Stepwise substitutions in a minibinder against inorganic pyrophosphatase

The target was inorganic pyrophosphatase from Actinomycetes.

Target sequence: MTSSPDFWRALDQLVDDCPLVVDRPRGMPHPRIAAYVYPLDYGYLDGSHGGDGQGVDVWLGSGGPRVTGVLATVDPFKRDAEVKVLIGCTPDDVRLITEFYAPQPQQFLHVARPTAV

Starting binder sequence: SEEVRREVLSITEAFVKEFAKEQGKKFKDLTLEEVYILFARTVRYLVKEGFSFSAVDILFAYLVSYFPEFAEFAKEN

Predicted starting complex, target first:
Amino acid sequence: MTSSPDFWRALDQLVDDCPLVVDRPRGMPHPRIAAYVYPLDYGYLDGSHGGDGQGVDVWLGSGGPRVTGVLATVDPFKRDAEVKVLIGCTPDDVRLITEFYAPQPQQFLHVARPTAV
Amino acid sequence: SEEVRREVLSITEAFVKEFAKEQGKKFKDLTLEEVYILFARTVRYLVKEGFSFSAVDILFAYLVSYFPEFAEFAKEN
Repeated sequence: MTSSPDFWRALDQLVDDCPLVVDRPRGMPHPRIAAYVYPLDYGYLDGSHGGDGQGVDVWLGSGGPRVTGVLATVDPFKRDAEVKVLIGCTPDDVRLITEFYAPQPQQFLHVARPTAV
Repeated sequence: SEEVRREVLSITEAFVKEFAKEQGKKFKDLTLEEVYILFARTVRYLVKEGFSFSAVDILFAYLVSYFPEFAEFAKEN
């Protein structure tokens, strides 16, 4: 059985191989709900492939350049599912992201990276 | 089914009525941003209640029938 450490190491390698491009900087208004702003830098890994062949999305937090988890999303309208990488997202950063998604149609699940024993 | 469609439309109309009241507007006078907020809120309810994603299509078609420009707006990034 493949353990979760192999998954996180593979994700580390993906992040290392594919540069982050921030195209929705912190404070930028949401394209559909102007009153909501991006609480953290949001972008994608250039050269990677998520859903529809677009790059894997990233939330960039305040806690340094390490992968701290993922956010899995399901959009009932578009019928897509994505995995978004969390880089340096503290528990407070995750709370901000959760609040950003709360009024949106997507369902989501946060999976925190286990700390080393 | 016809029964599920009728139920989804009833739910949609209830959410429309409540949302228009909250905005202090007639439904026809909502902006596309307001229609999107209404759409998102109703989608979250339908999913929470266990409706299939086809119920979301019924809701979407209802809103587009009153706001044709919503079709493009809802899909835009």

All structures were computer models, and the effects on binding were predicted from them rather than measured.

1. V43E/V47A altered binder helix 2, where V43 touched target P76 and P105, and V47 touched target P76 and Q107. With these substitutions present, the binder's hold was predicted to loosen greatly. The variant could not be placed reliably on the target. A charge beside the prolines and the loss of nonpolar bulk may both have been costly. The starting sequence remained the working design.

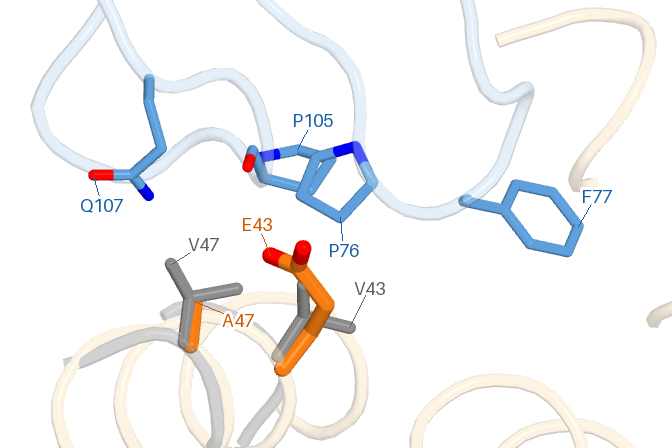
V43E/V47A overlaid on the earlier design's pose, with old side chains in gray, new ones in orange and target P76, F77, P105 and Q107 in blue. Dashes in these pictures mark polar contacts in a single prediction; the text counts only contacts that most of the models share.

2. K28E/R44N changed a loop lysine with no stable target contact and a helix 2 arginine that hydrogen-bonded to the backbone of target A102, Q104 and Q106. The predicted effect on affinity was beneficial, and the variant became the working design. Binder N44 bonded to the backbone of target A102 and Q104 and also to Q107, while binder E28 remained unengaged. Binder Y36, F73 and E76 gained contacts with target Y36, I33 and R32, respectively, although binder F53 lost its backbone bond to target R79. The short amide may have suited this polar edge, but neither substitution was tested alone.

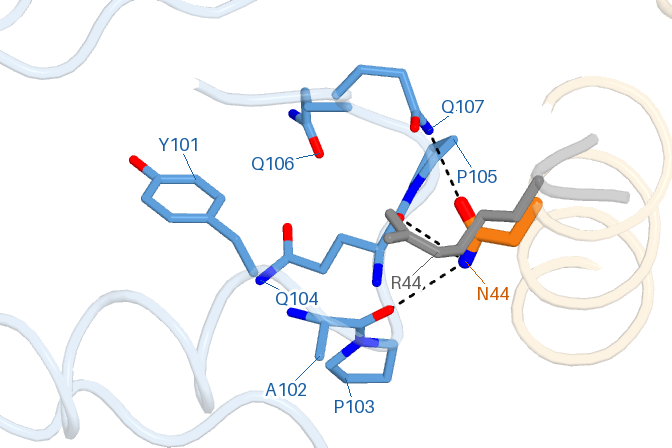
R44N beside the target segment from Y101 to Q107.

3. A40L enlarged a helix 2 alanine that lay against target Q104 and P105. It was predicted to disfavor complex formation strongly and was dropped. The leucine kept only target P105, while binder Y36 exchanged target Y36 and P105 for R32, and binder V43 lost target P76. The site probably lacked room for leucine, which disturbed the neighboring contacts.

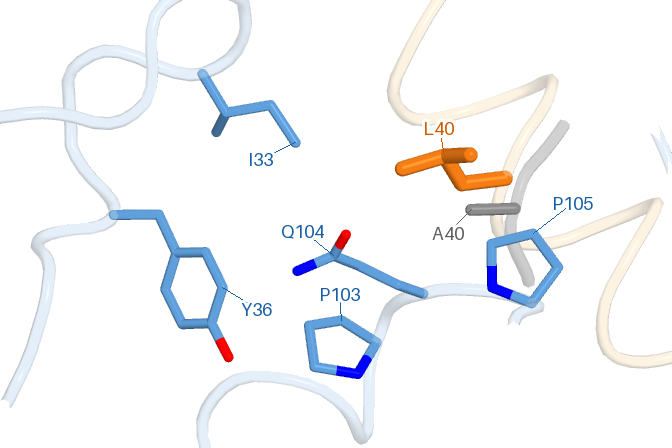
A40L with target I33, Y36, P103, Q104 and P105.

4. T42V/Y45K replaced two helix 2 residues, neither in sustained contact with the target. Predicted target binding was enhanced in this mutant, and both substitutions were carried forward. The new residues did not engage the target either. Binder N44 lost its bond to target A102, and binder V47 lost target P76. The contacts did not explain the gain.

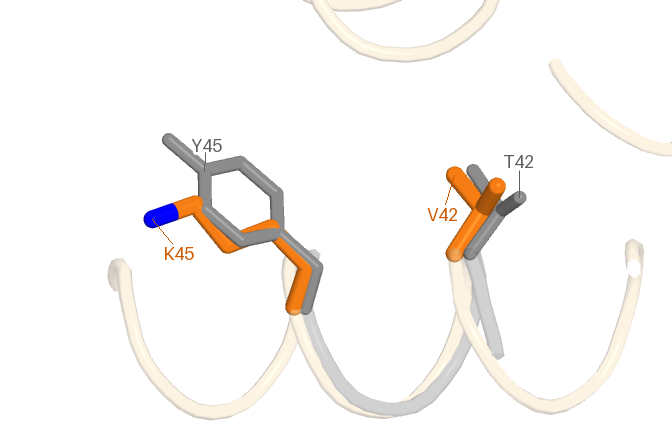
T42V/Y45K, with no target residue near enough to be drawn.

5. F53V/N77D changed F53 in helix 3, which touched target V74, P76 and R79, and the terminal N77, which touched target R32 and I33 and made a backbone hydrogen bond to K78. Following these substitutions, the binder was expected to bind much less tightly, and neither was kept. Binder V53 no longer reached target V74, and binder D77 traded the asparagine's contacts for a salt bridge with target K78. Binder V43 also lost target P76. Poorer packing may have outweighed the new charge pair.

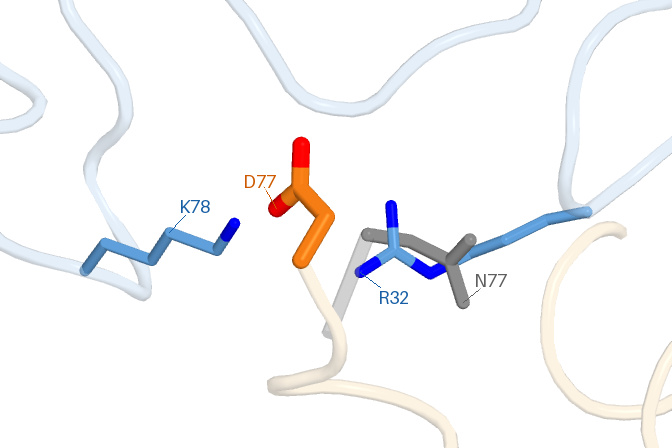
N77D with target R32 and K78, the old binder overlaid on the new pose.

6. Y36T/N44L altered helix 2, where binder Y36 lay against target I33, Y36 and P105, and binder N44 hydrogen-bonded to target Q107 and the Q104 backbone. In this variant, the modelled hold on the target was far weaker, so the working design stood. The threonine reached only target I33, and the leucine touched target P103 but could not supply the amide's hydrogen bonds. Losing the ring, the polar bonds or both could have caused the decline.

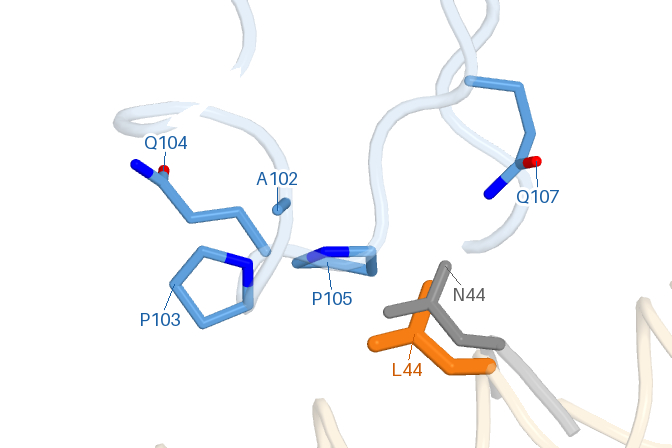
N44L with target A102, P103, Q104, P105 and Q107.

7. V56E/E76D changed V56 in helix 3, which touched target F77, and E76 in helix 4, which formed a salt bridge with target R32. With this pair present, the binder's hold was predicted to loosen sharply, and the pair was discarded. No dependable bound arrangement emerged. A carboxylate against the ring of target F77 was a plausible cause, since burying a charge strips it of water, but the shorter acid at binder position 76 may have contributed.

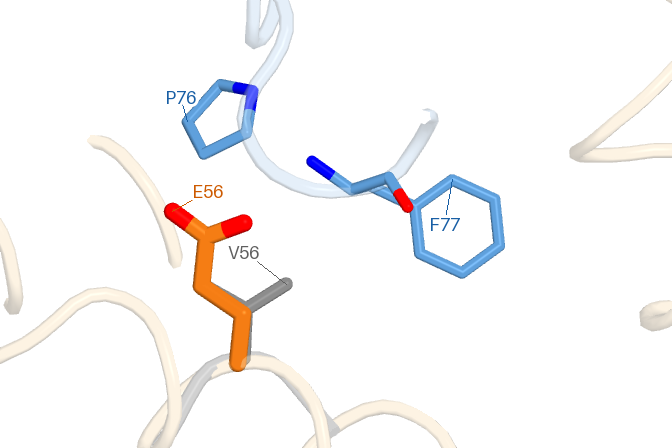
V56E beside target P76 and F77.

8. F39W enlarged a helix 2 ring that rested against target F77. The computed effect on affinity was detrimental, and phenylalanine was retained. The tryptophan touched both target F77 and P105, while binder N77 lost target I33. Despite its added contact, the indole may have fitted this space less well than a plain phenyl ring.

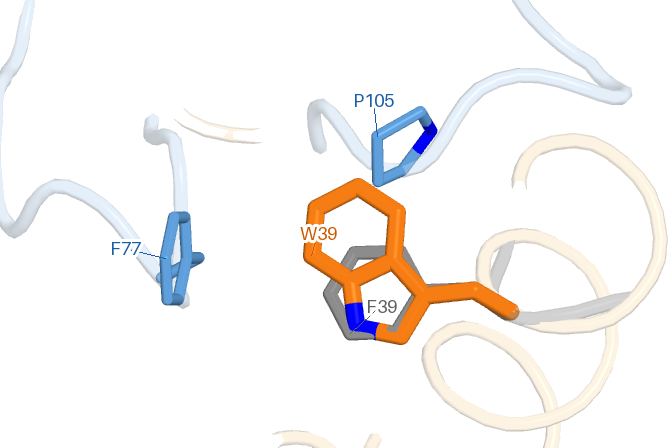
F39W with target F77 and P105.

9. F60A removed a helix 3 ring that also touched target F77. It was predicted to favor complex formation and entered the working design. The alanine still touched target F77, while binder F39 gained target P105 and binder V56 gained target P76. Binder N77 lost its backbone bond to target K78. Removing bulk probably let the target's P76–F77 loop settle more closely against the binder.

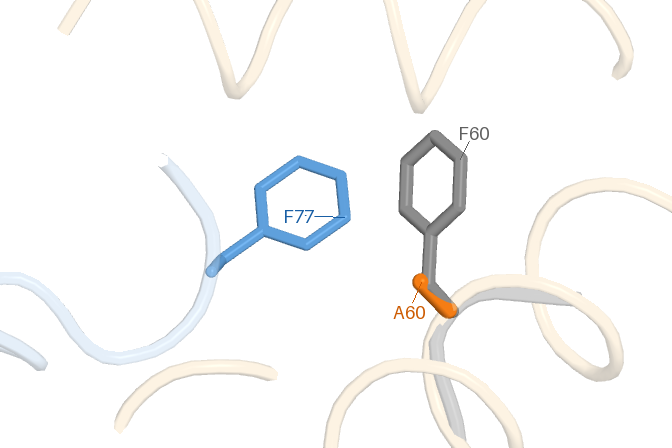
F60A beside target F77.

10. F73I replaced a helix 4 ring that lay against target R32 and I33. Predicted target binding was diminished in this mutant, which was set aside. The isoleucine only grazed those residues, and binder K75 lost target F77. New contacts from binder E33 to target A34 and A35, and a salt bridge from binder E76 to target R32, apparently did not compensate. A broad, flat ring probably covered this patch better than a branched chain.

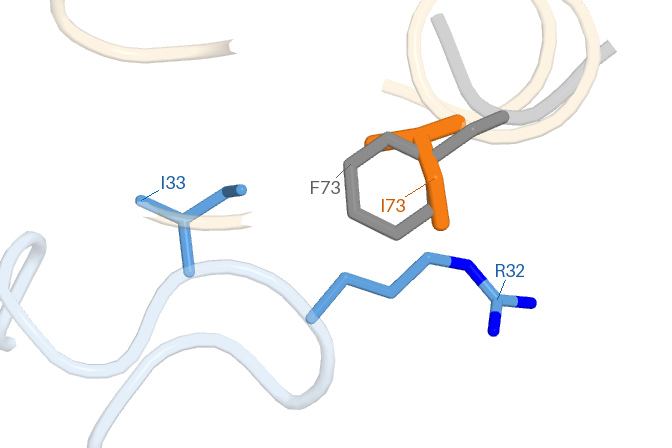
F73I with target R32 and I33.

11. E76N neutralized a helix 4 residue that made a backbone hydrogen bond to target R32. Following this substitution, the binder was expected to bind about as tightly as the working design, which kept E76. The asparagine made the same bond, suggesting that the contact depended little on the side chain or its charge.

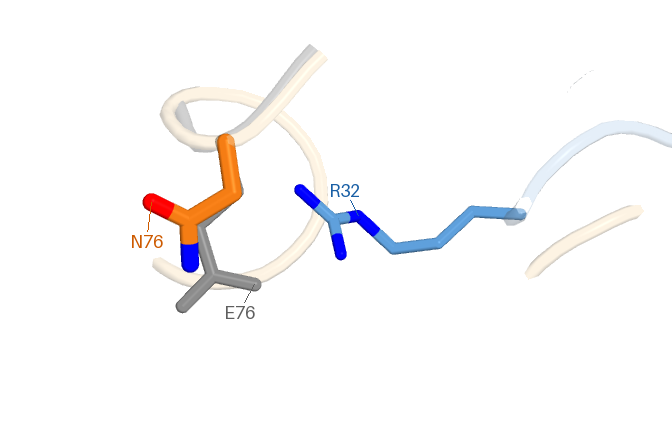
E76N beside target R32.

12. E33F/I37V changed two helix 2 residues that touched target I33, the glutamate also bonding to the backbone of target A34. In this variant, the predicted hold was much weaker, and neither substitution was adopted. The phenylalanine touched target I33, A35 and Y36 without the hydrogen bond, and the valine merely brushed target Y36. Binder N44 lost its bond to target Q104, and binder F73 lost target R32. Redistributing bulk around target I33 may have unsettled the wider interface.

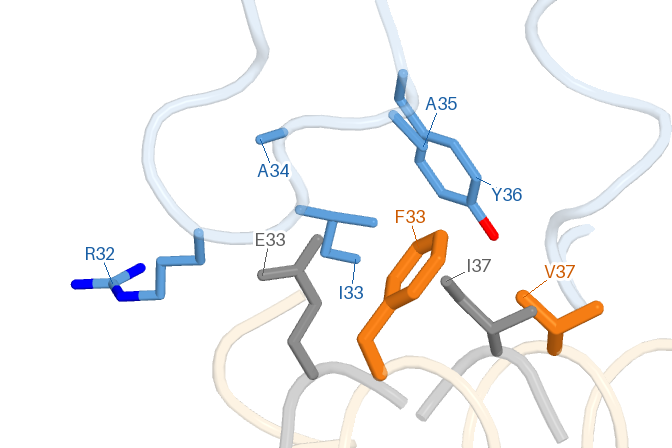
E33F/I37V with the target segment from R32 to Y36.

13. Y36F/F53L removed the hydroxyl of binder Y36, which touched target I33, Y36 and P105, and the ring of binder F53, which touched target V74, P76 and R79. With both present, the hold was predicted to loosen, and the working design was unchanged. Binder F36 kept the tyrosine's partners, whereas binder L53 lost target V74, as valine had in step 5. This pointed to position 53 as the likelier cause, although neither step isolated it.

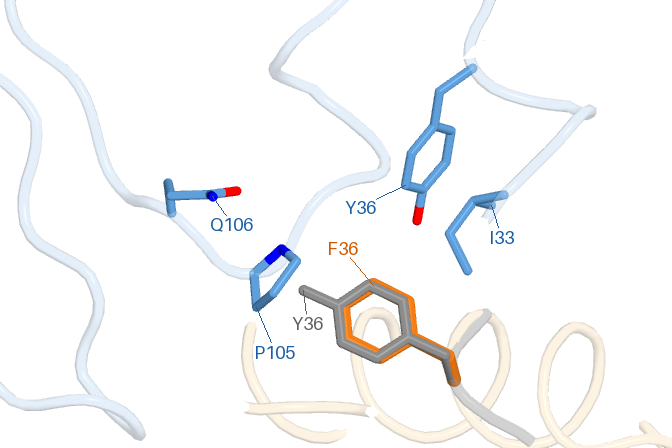
Binder Y36F with target I33, Y36, P105 and Q106.

14. F39H replaced the helix 2 phenylalanine, which by then touched both target F77 and P105. The expected effect on affinity was detrimental, and the substitution was dropped. The histidine kept target P105 but lost F77. Together with step 8, this suggested that the site preferred phenylalanine to either a larger ring or a smaller, more polar one.

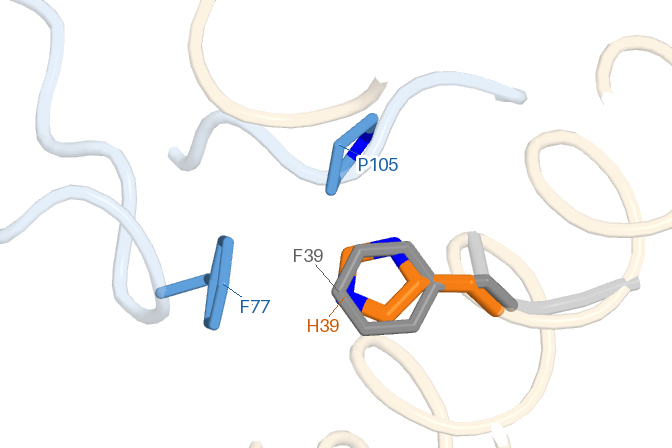
F39H with target F77 and P105.

15. E33I/Y36H changed binder E33, which touched target I33 and bonded to the A34 backbone, and binder Y36, which spanned target I33, Y36 and P105. The pair was predicted to disfavor complex formation strongly and was not kept. The new isoleucine made only glancing contact with target R32 and I33, the histidine lost target Y36, and binder I37 lost target I33. Poorer coverage of this target loop was the probable reason, and either substitution could have contributed.

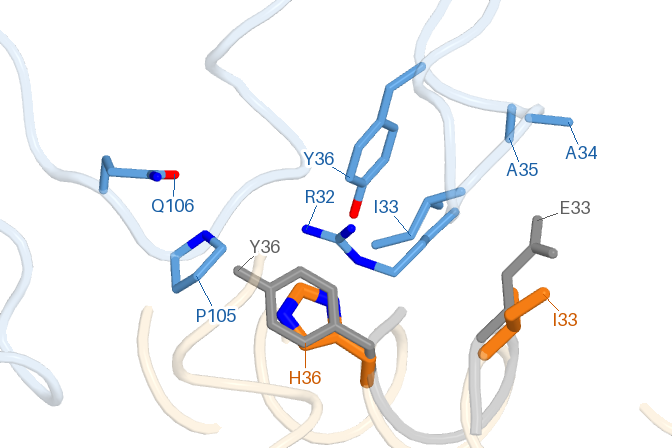
Binder E33I/Y36H with target R32 to Y36, P105 and Q106.

16. F73K put a lysine in place of the helix 4 ring that covered target R32 and I33. Computed target binding was greatly diminished in this mutant, and F73 was retained. The lysine hydrogen-bonded to the backbone of target R32 but lost the ring's packing. As in step 10, the missing aromatic surface probably mattered, and a positive charge near the arginine may have added to the cost.

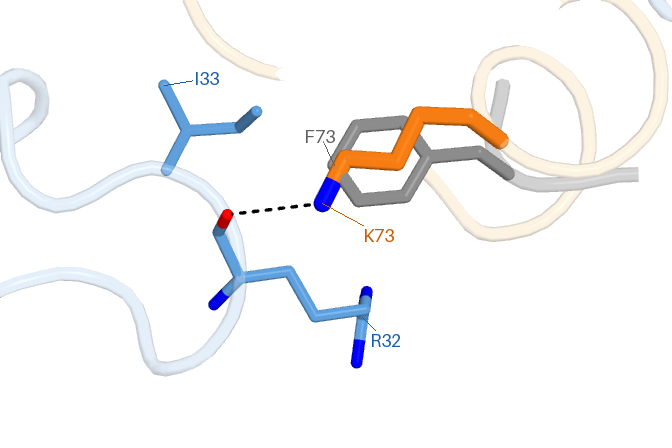
F73K with target R32 and I33.

17. E33D shortened the helix 2 glutamate that touched target I33 and bonded to the backbone of target A34. In this variant, the modelled hold was essentially unchanged, and the working design kept E33. The aspartate still touched target I33 but lacked the hydrogen bond, which therefore seemed to contribute little.

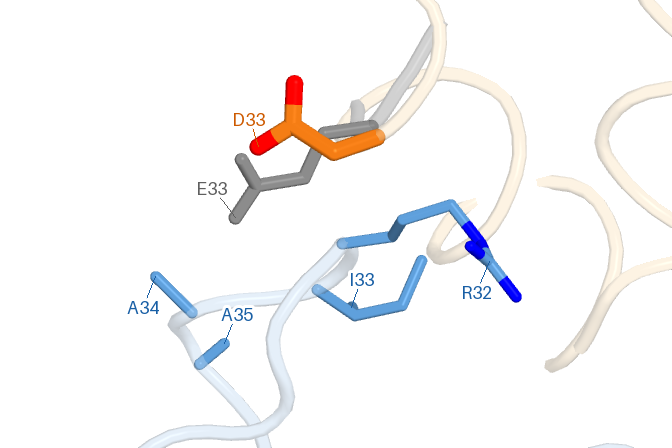
E33D with target R32, I33, A34 and A35.

The best design overall was the one reached in step 9, carrying K28E/T42V/R44N/Y45K/F60A. It was predicted to bind far better than the starting design, and its interface was modelled with confidence.

Final binder sequence: SEEVRREVLSITEAFVKEFAKEQGKKFEDLTLEEVYILFARVVNKLVKEGFSFSAVDILAAYLVSYFPEFAEFAKEN

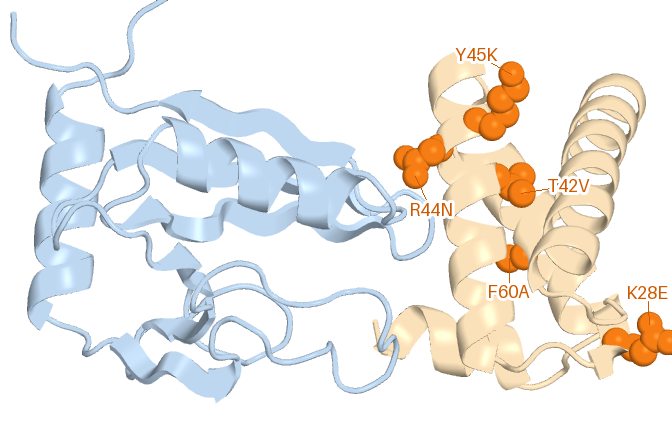
The final complex, with the target in pale blue, the binder in pale orange and side chains that differ from the start as orange spheres.

The predictions favored a closely fitted nonpolar face around target P76, F77 and P105. On the binder, this meant phenylalanine at 39, small side chains at 40 and 60, and valines at 43, 47 and 56, although the valines were only changed in paired substitutions. Aromatic residues flanked this face: binder F73 covered target R32 and I33, binder Y36 spanned target I33, Y36 and P105, and binder F53 reached target V74. Of these three, only F73 was tested alone.

At the polar edge, the favored designs used binder N44 to hydrogen-bond to target Q104 and Q107. Binder D57 formed a salt bridge with target R79 but was never varied. Binder position 33 accepted either acid, and position 76 accepted asparagine. The predictions argued against extra bulk at binder positions 40 and 60, a larger or more polar ring at 39, and loss of the ring at 73. Less directly, they argued against acids at 43 or 56, smaller replacements for the six-membered rings at 36 and 53, and nonpolar residues at 33.